# An antibody Fv against a Roseovarius excisionase-family DNA binding domain

Target sequence: MMNSKRKKVFFSIKEVADTLGVNERTVRRWITVGDLSGHRVGRQWRISLQDIEAFLSERYSRAHATSAKVLFWNV

Starting Fv, heavy and light variable domains: VH: QVQLQQPGAELVMPGASVKLSCKASGYNSLYYIIHWVKQRPGEGLEWIGEIVPLLGITNDNQKFKGKATLTVDKSSSTAYMQLSSLTSEDSAVYYCARSPIVDEDGRAMDYWGQGTSVTVSS VL: DIQMTQSPSSLSASLGGKVTITCKASQDISGPLAWYQHKPGKGPRLLIHYASILRPGIPSRFSGSGSGRDYSFSISNLEPVDIATYYCLQYYGVLTFGAGTKLELK

A model of the two together, with the target as the first chain:
């Protein structure tokens, strides 16, 4: 069954913000502090799917590591 | 608009398994966590676990280990929960709900399905 | 796991009145606390997140406050549509709900 879903290679800051439900200022902060990777092509940022997945994986793991650290320190 | 569609009811035999569905629409479901919540008749809400479709990661309440298995079909934007070895204790309404993977604003589970009522016959 | 002790289990109040529901966590959760309204036959409805932030579209007669272990939720100017069961949820760690508060009007 053919599916018309296309692989998106790069995202703009606006597209990342819309996708993740945050404002563009937040995405720019993530890039500035180095949490979210990307590169410039001219005057625009290009953020890959791999960059987004790495960022989300780190943030999800950090949230769970905080809970794990609490349990660890209580032993 | 954001929707999580669940079938209304399932009637199942003791000892069998059932696979509950939660179809997401109106948003990009890969980038949101799907949670599952149980409510027995006359009782409160109990978190079963969550799945992160983009990352393929699950995080489950230890109480439901071996009872509930969470999966996702990314192509259909549908999350599934399989309940195994059904007993009368599993008769409940089961909800799915979403939350952001990155919850900068602490939005929690902001959209819920209407629930599937599972009845395990005697 | 973090236990949430919700009080009271039920309450009855007059139209136009005010009610307050509390949740106490078994440990410091530092803010990730939500309040849900649940009516029979429907999915729970998020009212308040991060202890005190009203979800867009929720009337200002709903409010929440608290920090640390102690959290409160209030409804002022009670209306018939407020008949429901209310739950707190902590999402600091493994998600746990309070036992619920059934609200009835006199």
């Amino acid at each position: 069954m053919m599916n018309s879903k296309r692989k998106k290679v790069f995202f703009s800051i606006k597209e990342v913000a819309d996708t993740l439900g945050v404002n563009e200022r937040t995405v720019r902060r993530w890039i500035t502090v180095g949490d979210l990777s990307g590169h410039r092509v001219g005057r625009q940022w290009r953020i890959s799917l791999q960059d987004i997945e790495a960022f989300l994986s780190e943030r999800y793991s950090r949230a769970h590591a905080t809970s794990a650290k609490v349990l660890f320190w209580n032993v | 608009q954001v929707q999580l569609q669940q079938p209304g009811a399932e009637l199942v035999m003791p000892g069998a398994s059932v696979k509950l569905s939660c179809k997401a629409s109106g948003y990009n479901s890969l980038y949101y966590i799907i949670h599952w919540v149980k409510q027995r008749p006359g009782e409160g809400l109990e978190w079963i676990g969550e799945i992160v479709p983009l990352l393929g990661i699950t995080n489950d309440n230890q109480k439901f280990k071996g009872k509930a298995t969470l999966t996702v079909d990314k192509s259909s934007s549908t999350a599934y929960m399989q309940l195994s070895s059904l007993t009368s204790e599993d008769s409940a309404v089961y909800y799915c709900a979403r939350s952001p993977i990155v919850d900068e604003d602490g939005r929690a589970m902001d959209y819920w399905g209407q629930g599937t009522s599972v009845t395990v016959s005697s | 796991d973090i236990q949430m002790t919700q009080s009271p289990s039920s309450l009855s109040a007059s139209l136009g009145g005010k009610v307050t529901i509390t949740c106490k966590a078994s440990q410091d959760i530092s803010g990730p606390l939500a309040w849900y309204q649940h009516k029979p036959g429907k999915g729970p409805r998020l009212l308040i997140h991060y202890a005190s932030i009203l979800r867009p579209g929720i009337p200002s007669r709903f409010s929440g406050s608290g920090s640390g272990r102690d959290y409160s939720f209030s409804i002022s100017n009670l209306e018939p549509v407020d008949i429901a069961t209310y739950y707190c949820l902590q999402y600091y760690g493994v998600l746990t709900f309070g036992a619920g508060t059934k609200l009835e009007l006199k």

The site on this DNA binding domain is mostly helical. At the start, the heavy loops cover a hydrophobic patch around target L20, I52 and L56, surround target Y60, and reach W30 and R59. All structures and binding outcomes here are computed predictions rather than measured results.

Antibody residues are marked heavy or light, and all others belong to the target. Numbering runs sequentially along each chain and follows no antibody scheme. Each step edits the incumbent, the best design so far.

## The heavy loops and the helical face

What happens with heavy L55S and heavy I101L together?

The calculation strongly disfavors the pair. In the incumbent, heavy L55 in CDR-H2 lies against S57 and Y60, and heavy I101 in CDR-H3 against L56 and Y60. The edited Fv cannot be placed reliably on the target. Shrinking one hydrophobic side chain and reshaping another may undermine the hold on Y60, but their effects cannot be separated.

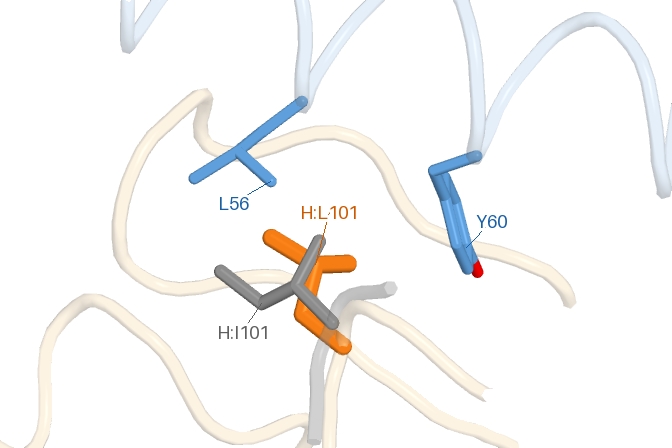
Heavy I101L near target L56 and Y60, with the old side chain gray, the new one orange and target residues blue. The close-ups each come from a single predicted structure, whose polar contacts are dashed; some don't hold up in repeat predictions, and the text doesn't count them.

How does heavy Y31F fare?

It is strongly favored and joins the incumbent. The CDR-H1 tyrosine rests on T19, L20, I52 and L56. Phenylalanine keeps the first three and reaches F11 and L49 in place of L56. This patch is largely nonpolar, so the ring probably settles better without a hydroxyl that needs water or a hydrogen-bond partner.

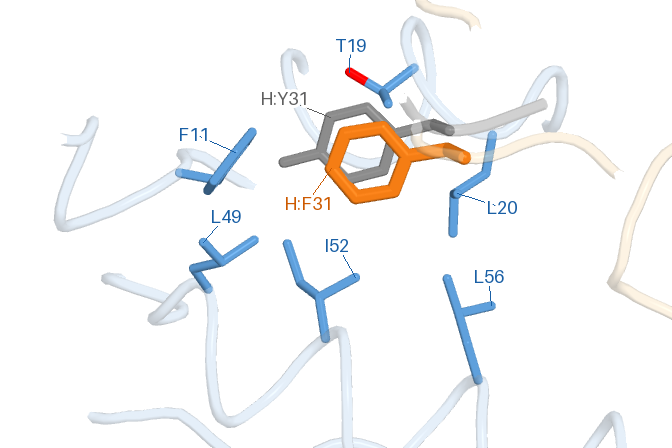
Heavy Y31F among target F11, T19, L20, L49, I52 and L56.

What comes of heavy P100S with light V94P?

The calculation favors them, and both are carried forward. Heavy position 100 in CDR-H3 has no lasting target contact before or after, and light position 94 in CDR-L3 gives up a faint touch on V70. The pose moves, however. Heavy Y32 gains packing on L20 and a hydrogen bond to its backbone, heavy I101 gains packing on Y60, and heavy E104 leaves T26 and W30. Proline restricts the backbone, so removing one and adding another may act through loop shape.

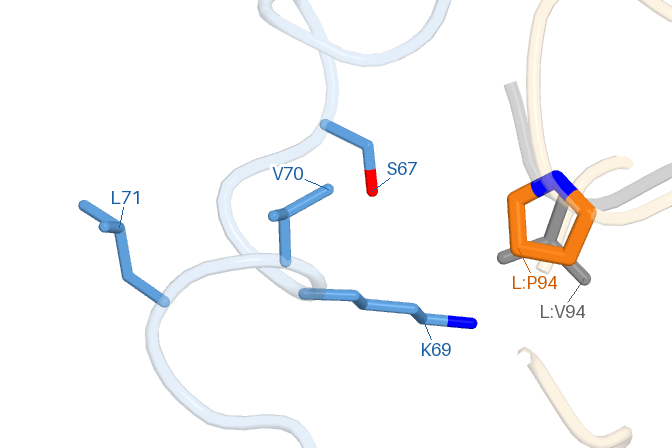
Light V94P with target S67, K69, V70 and L71.

## Around target Y60, L20 and E53

How do heavy E50A and heavy L55R turn out?

They are strongly disfavored. Heavy E50 in CDR-H2 packs against Y60 and hydrogen-bonds to both Y60 and H64, while heavy L55 lies on S57. Alanine cannot make those bonds, and arginine brings a long, charged side chain in place of leucine. No dependable pose emerges, and either edit could be responsible.

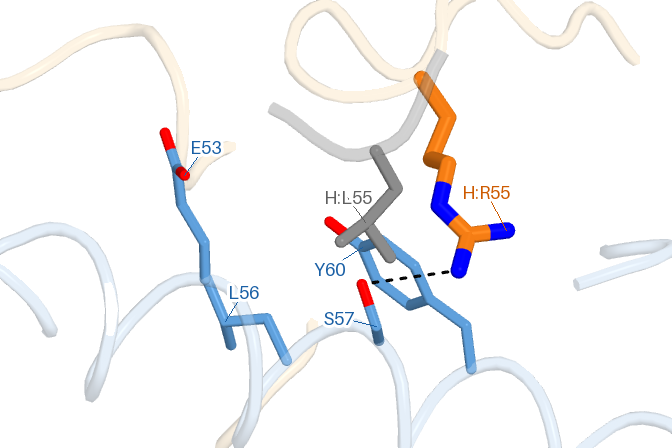
Heavy L55R with target E53, L56, S57 and Y60.

What does heavy Y32M do?

The calculation disfavors it by a wide margin. The CDR-H1 tyrosine hydrogen-bonds to the backbone of T19 and L20 and packs against L20. Methionine only grazes these residues, and the bond from heavy E50 to H64 also goes. This spot seems to need a polar tip held out by a rigid ring, and methionine supplies neither.

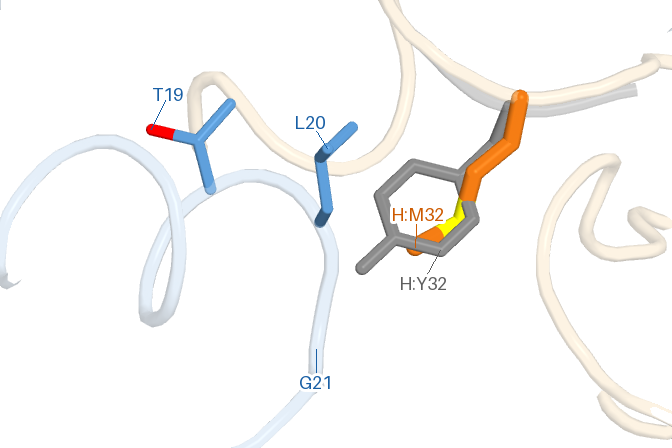
Heavy Y32M beside target T19, L20 and G21.

What about heavy V52P, heavy L55F and light P94L?

The trio is strongly disfavored. In CDR-H2, heavy P52 meets Y60 as the valine does, and heavy F55 spreads from S57 onto L56 and Y60. Light L94 brushes S67, where proline has no lasting contact. Meanwhile heavy Y32 loses its packing on L20, and heavy I57 comes off Y60. The larger ring or the altered backbones may gain local contact at the expense of the overall fit.

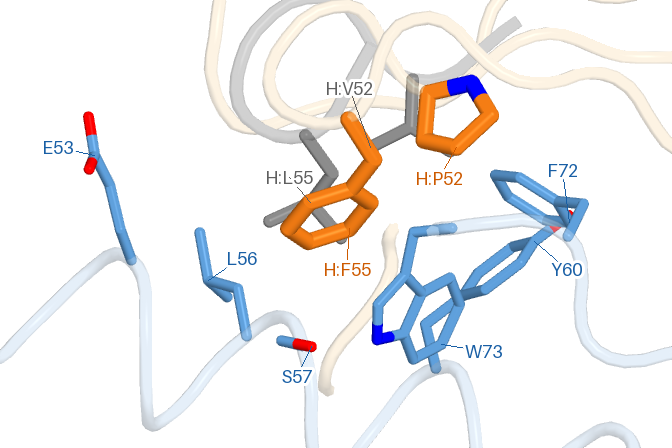
Heavy L55F and V52P with target E53, L56, S57, Y60, F72 and W73.

Where do heavy L54F and heavy N59R lead?

This CDR-H2 pair is disfavored by the calculation. Heavy F54 adds L56 to the leucine's contact with E53. Heavy R59 packs against H64 and hydrogen-bonds to it, where asparagine only skims Y60 and H64. But heavy E50 loses its own bond to H64, so the arginine may merely trade one interaction for another. Neither edit's share is clear.

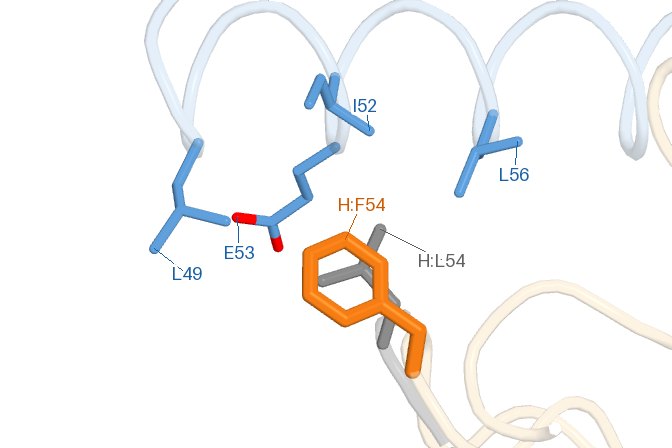
Heavy L54F with target L49, I52, E53 and L56.

## The CDR-H1 side and the neighboring loops

What follows from heavy N28D, heavy S29F and light P32Y?

The calculation is essentially indifferent, so the incumbent stays. In CDR-H1, heavy D28 rests on T19, which asparagine only grazes. Heavy position 29 and light position 32, in CDR-L1, make no sustained target contact in either form. The pose shifts, but neither new aromatic ring finds a target surface to cover.

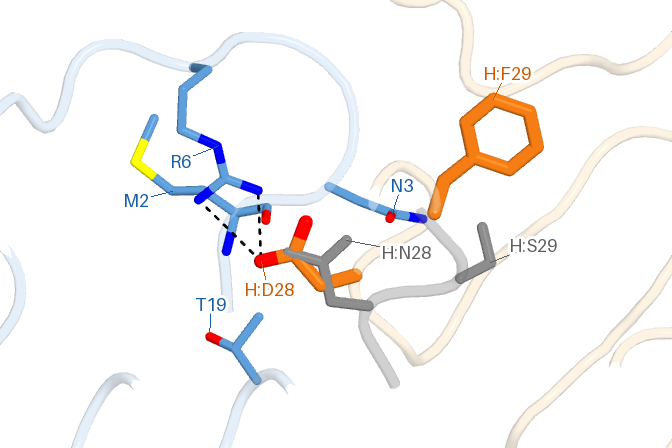
Heavy N28D and S29F with target M2, N3, R6 and T19.

How do heavy L55F and heavy S100P fare together?

The calculation strongly disfavors them. Heavy F55 reaches E53 and L56 as well as S57, and the restored proline just touches L20. Heavy E104 returns to T26 and W30 and forms a salt bridge with R29. In exchange, heavy Y32 loses packing on L20, and heavy E50 and heavy I57 lose theirs on Y60. This partly reverses the rearrangement seen with heavy P100S and light V94P, suggesting that the L20 and Y60 contacts matter more than those of heavy E104.

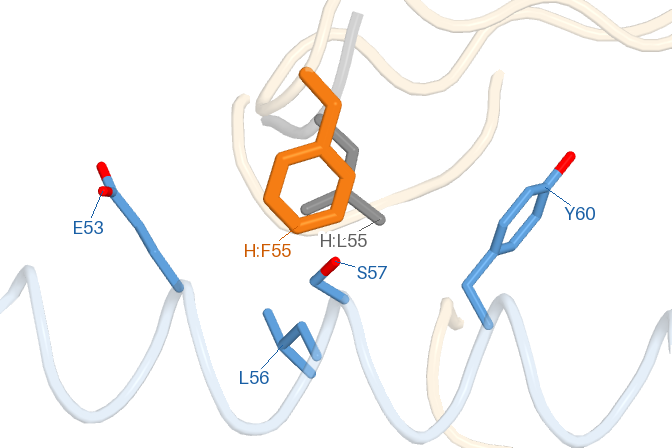
Heavy L55F with target E53, L56, S57 and Y60.

What is the effect of heavy F31G, heavy I57V and heavy V102Q?

The combination is heavily disfavored. Glycine removes the ring that covers T19, L20, L49, I52 and L56, and the shorter heavy V57 hardly reaches Y60. Heavy V102 in CDR-H3 sits against L20, W30 and F55; glutamine keeps the W30 packing and hydrogen-bonds to the L20 backbone, while its own backbone bonds to R59. Heavy N59 gains a bond to Y60, but heavy Y32 loses its grip on T19 and L20. The new polar contacts apparently cannot repay these losses.

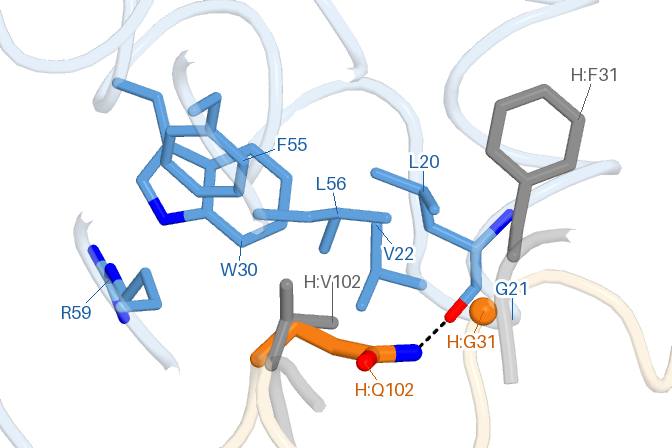
Heavy V102Q and F31G with target L20, G21, V22, W30, F55, L56 and R59.

And heavy Y32H with heavy S100A?

They are strongly disfavored by the calculation. Histidine only brushes T19, giving up the tyrosine's backbone bonds and its packing on L20. Heavy position 100 still has no stable target contact. Gains for heavy L55 on Y60, heavy V102 on R59 and heavy E104 on W30 do not compensate. Histidine is aromatic and polar but probably too short, though the alanine may also contribute.

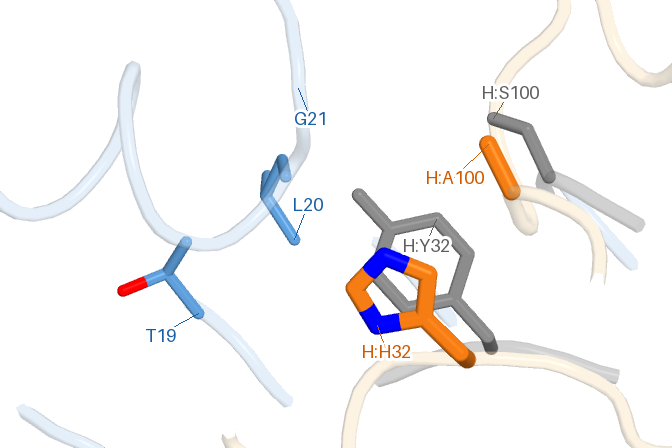
Heavy Y32H and S100A near target T19, L20 and G21.

What happens with light G31Y?

It is neither favored nor disfavored, and is not kept. This CDR-L1 position makes no lasting contact with the target as glycine or tyrosine, which may explain why so large a change in size is tolerated. Heavy L55 picks up packing on Y60 without any clear benefit.

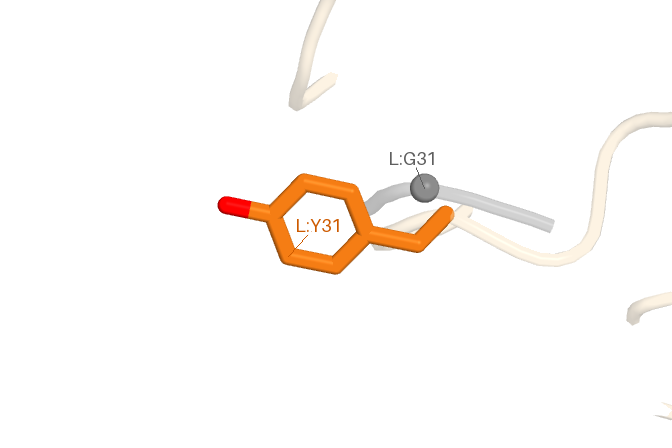
Light G31Y, with no target residue close enough to be drawn.

How do heavy N28D, heavy I34M and light P32Y turn out?

The calculation favors this set, and all three enter the incumbent. Heavy position 28 grazes T19 before and after, while heavy position 34 in CDR-H1 and light position 32 have no sustained target contact. Heavy L55 gains packing on Y60, but it also does so with the neutral light G31Y, so the contacts do not explain the result. The earlier neutral trio had heavy S29F in place of heavy I34M. Methionine may support the loop from within, or heavy F29 may have masked a benefit from the other two edits.

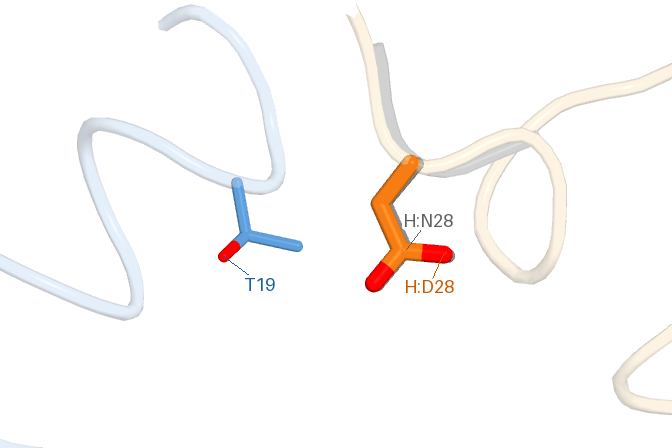
Heavy N28D beside target T19.

## CDR-H3, the L20 backbone and the E53 edge

What does heavy I101E do?

It is strongly disfavored. Isoleucine nestles against L56, R59 and Y60. Glutamate still meets L56 and Y60, and its backbone hydrogen-bonds to R59, but no salt bridge forms. Heavy F31 also loses contact with L56. The likely cost is an unpaired charge against nonpolar surface, despite the arginine nearby.

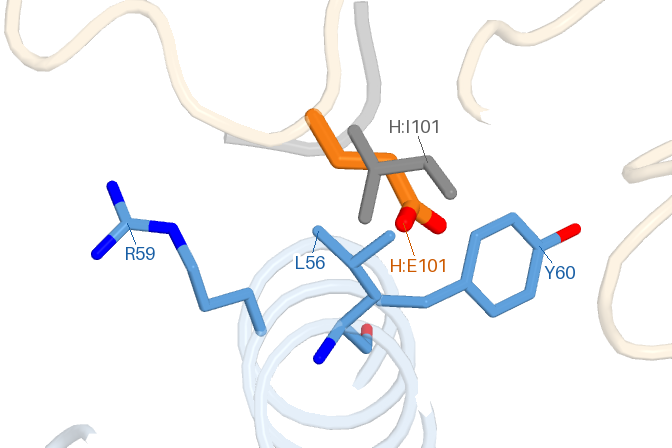
Heavy I101E with target L56, R59 and Y60.

What comes of heavy L54Y with heavy R107K?

The calculation strongly disfavors the pair. Heavy Y54 keeps the leucine's packing on E53, adds L56 and hydrogen-bonds to the E53 backbone. In CDR-H3, heavy R107 sits near the similarly charged K69, whereas lysine only skims G21. An extra bond and one less close pairing of like charges both look helpful, so these contacts leave the loss unexplained.

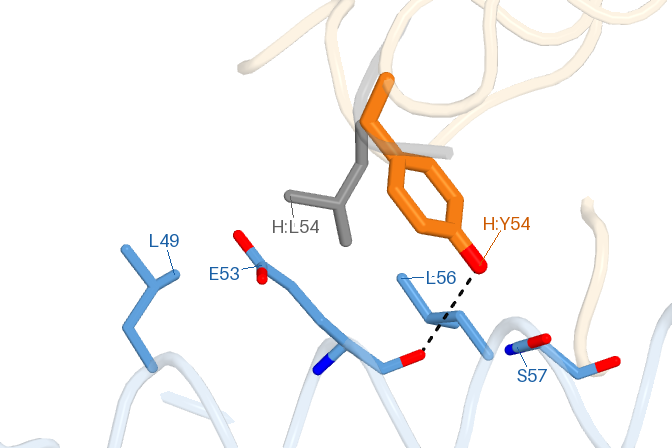
Heavy L54Y with target L49, E53, L56 and S57.

How about heavy Y32T with light Q27M?

These are disfavored by a large margin. The incumbent's heavy Y32 bonds to the backbone of T19, L20 and G21 and packs against L20. Threonine has a hydroxyl too, but on a much shorter side chain, and it keeps no steady contact. Light position 27 in CDR-L1 makes no lasting target contact either way. Given the result for heavy Y32M alone, losing the tyrosine is the likelier cause.

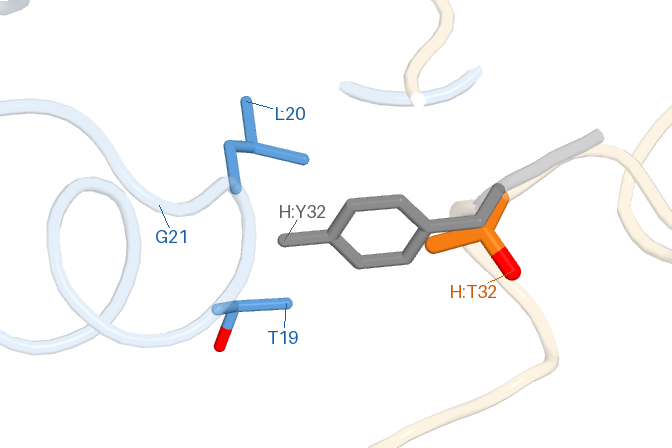
Heavy Y32T near target T19, L20 and G21.

How does heavy L54Y fare on its own?

The calculation strongly disfavors it. Tyrosine rests on E53 just as leucine does, but the pose shifts, and the backbone of heavy V102 gains a bond to R59. The bulkier ring may be hard to accommodate without disturbing the fit. This edit could by itself account for the loss seen alongside heavy R107K, leaving the lysine's effect unknown.

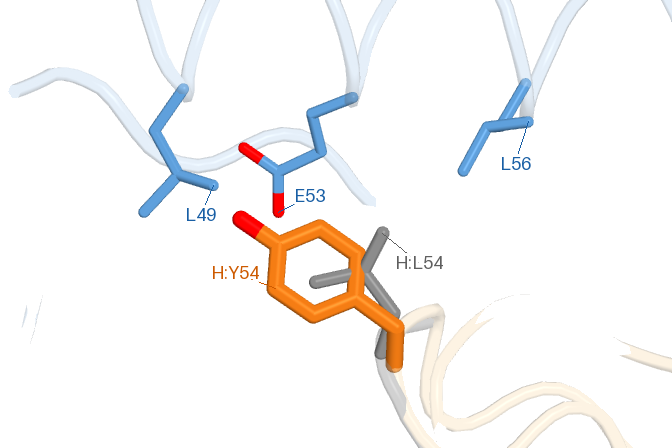
Heavy L54Y with target L49, E53 and L56.

What follows from heavy L54R and light P94W?

The pair is disfavored. Heavy R54 keeps the packing on E53, adds a salt bridge to it and reaches L49. Light P94 lies against W73 in the incumbent, but tryptophan loses that contact and only brushes S67. The pose moves, bringing heavy D28 onto T19 and heavy L55 onto L56. Either the larger side chain at heavy position 54 or the loss of the light proline may outweigh the charge pairing.

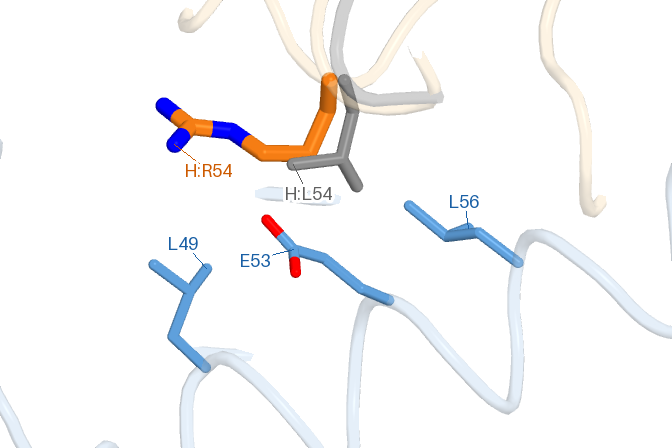
Heavy L54R with target L49, E53 and L56.

## The whole interface

The best design overall carries heavy N28D, Y31F, I34M and P100S with light P32Y and V94P. The calculation strongly favors it over the start and models its interface with confidence.

Final sequence: VH: QVQLQQPGAELVMPGASVKLSCKASGYDSLFYIMHWVKQRPGEGLEWIGEIVPLLGITNDNQKFKGKATLTVDKSSSTAYMQLSSLTSEDSAVYYCARSSIVDEDGRAMDYWGQGTSVTVSS VL: DIQMTQSPSSLSASLGGKVTITCKASQDISGYLAWYQHKPGKGPRLLIHYASILRPGIPSRFSGSGSGRDYSFSISNLEPVDIATYYCLQYYGPLTFGAGTKLELK

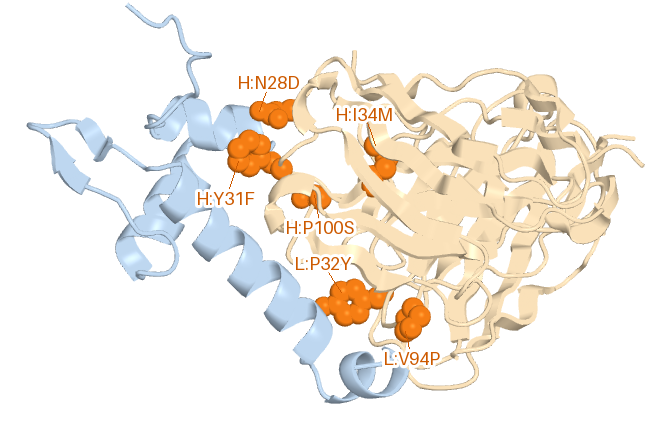
The whole final complex, with the target pale blue, the binder pale orange and side chains that differ from the start as orange spheres.

What does this target want from a binder?

The predictions favor two neighboring aromatics with different jobs. Heavy F31 lays a nonpolar ring on the patch formed by L20, L49, I52 and L56. Heavy Y32 needs both reach and a polar tip to bond to the backbone from T19 to G21.

Around Y60, the favored design keeps aliphatic side chains at heavy I33, V52, L55, I57 and I101, with hydrogen bonds from heavy E50 and N59. Heavy V102 covers L20, W30 and F55, and heavy E104 pairs with R59. Light P94 joins heavy N59 and the framework residue heavy W47 against W73. Heavy S100 and M34 belong to favored combinations, although neither is tested alone.

The predictions argue against a negative charge at heavy position 101, shorter or purely nonpolar replacements for heavy Y32, and tyrosine at heavy position 54. Leucine remains the best-supported choice at heavy positions 54 and 55, though most alternatives there come with other edits. Extra contacts at one residue are a poor guide to predicted binding, especially when they come at the expense of the fit around L20 and Y60.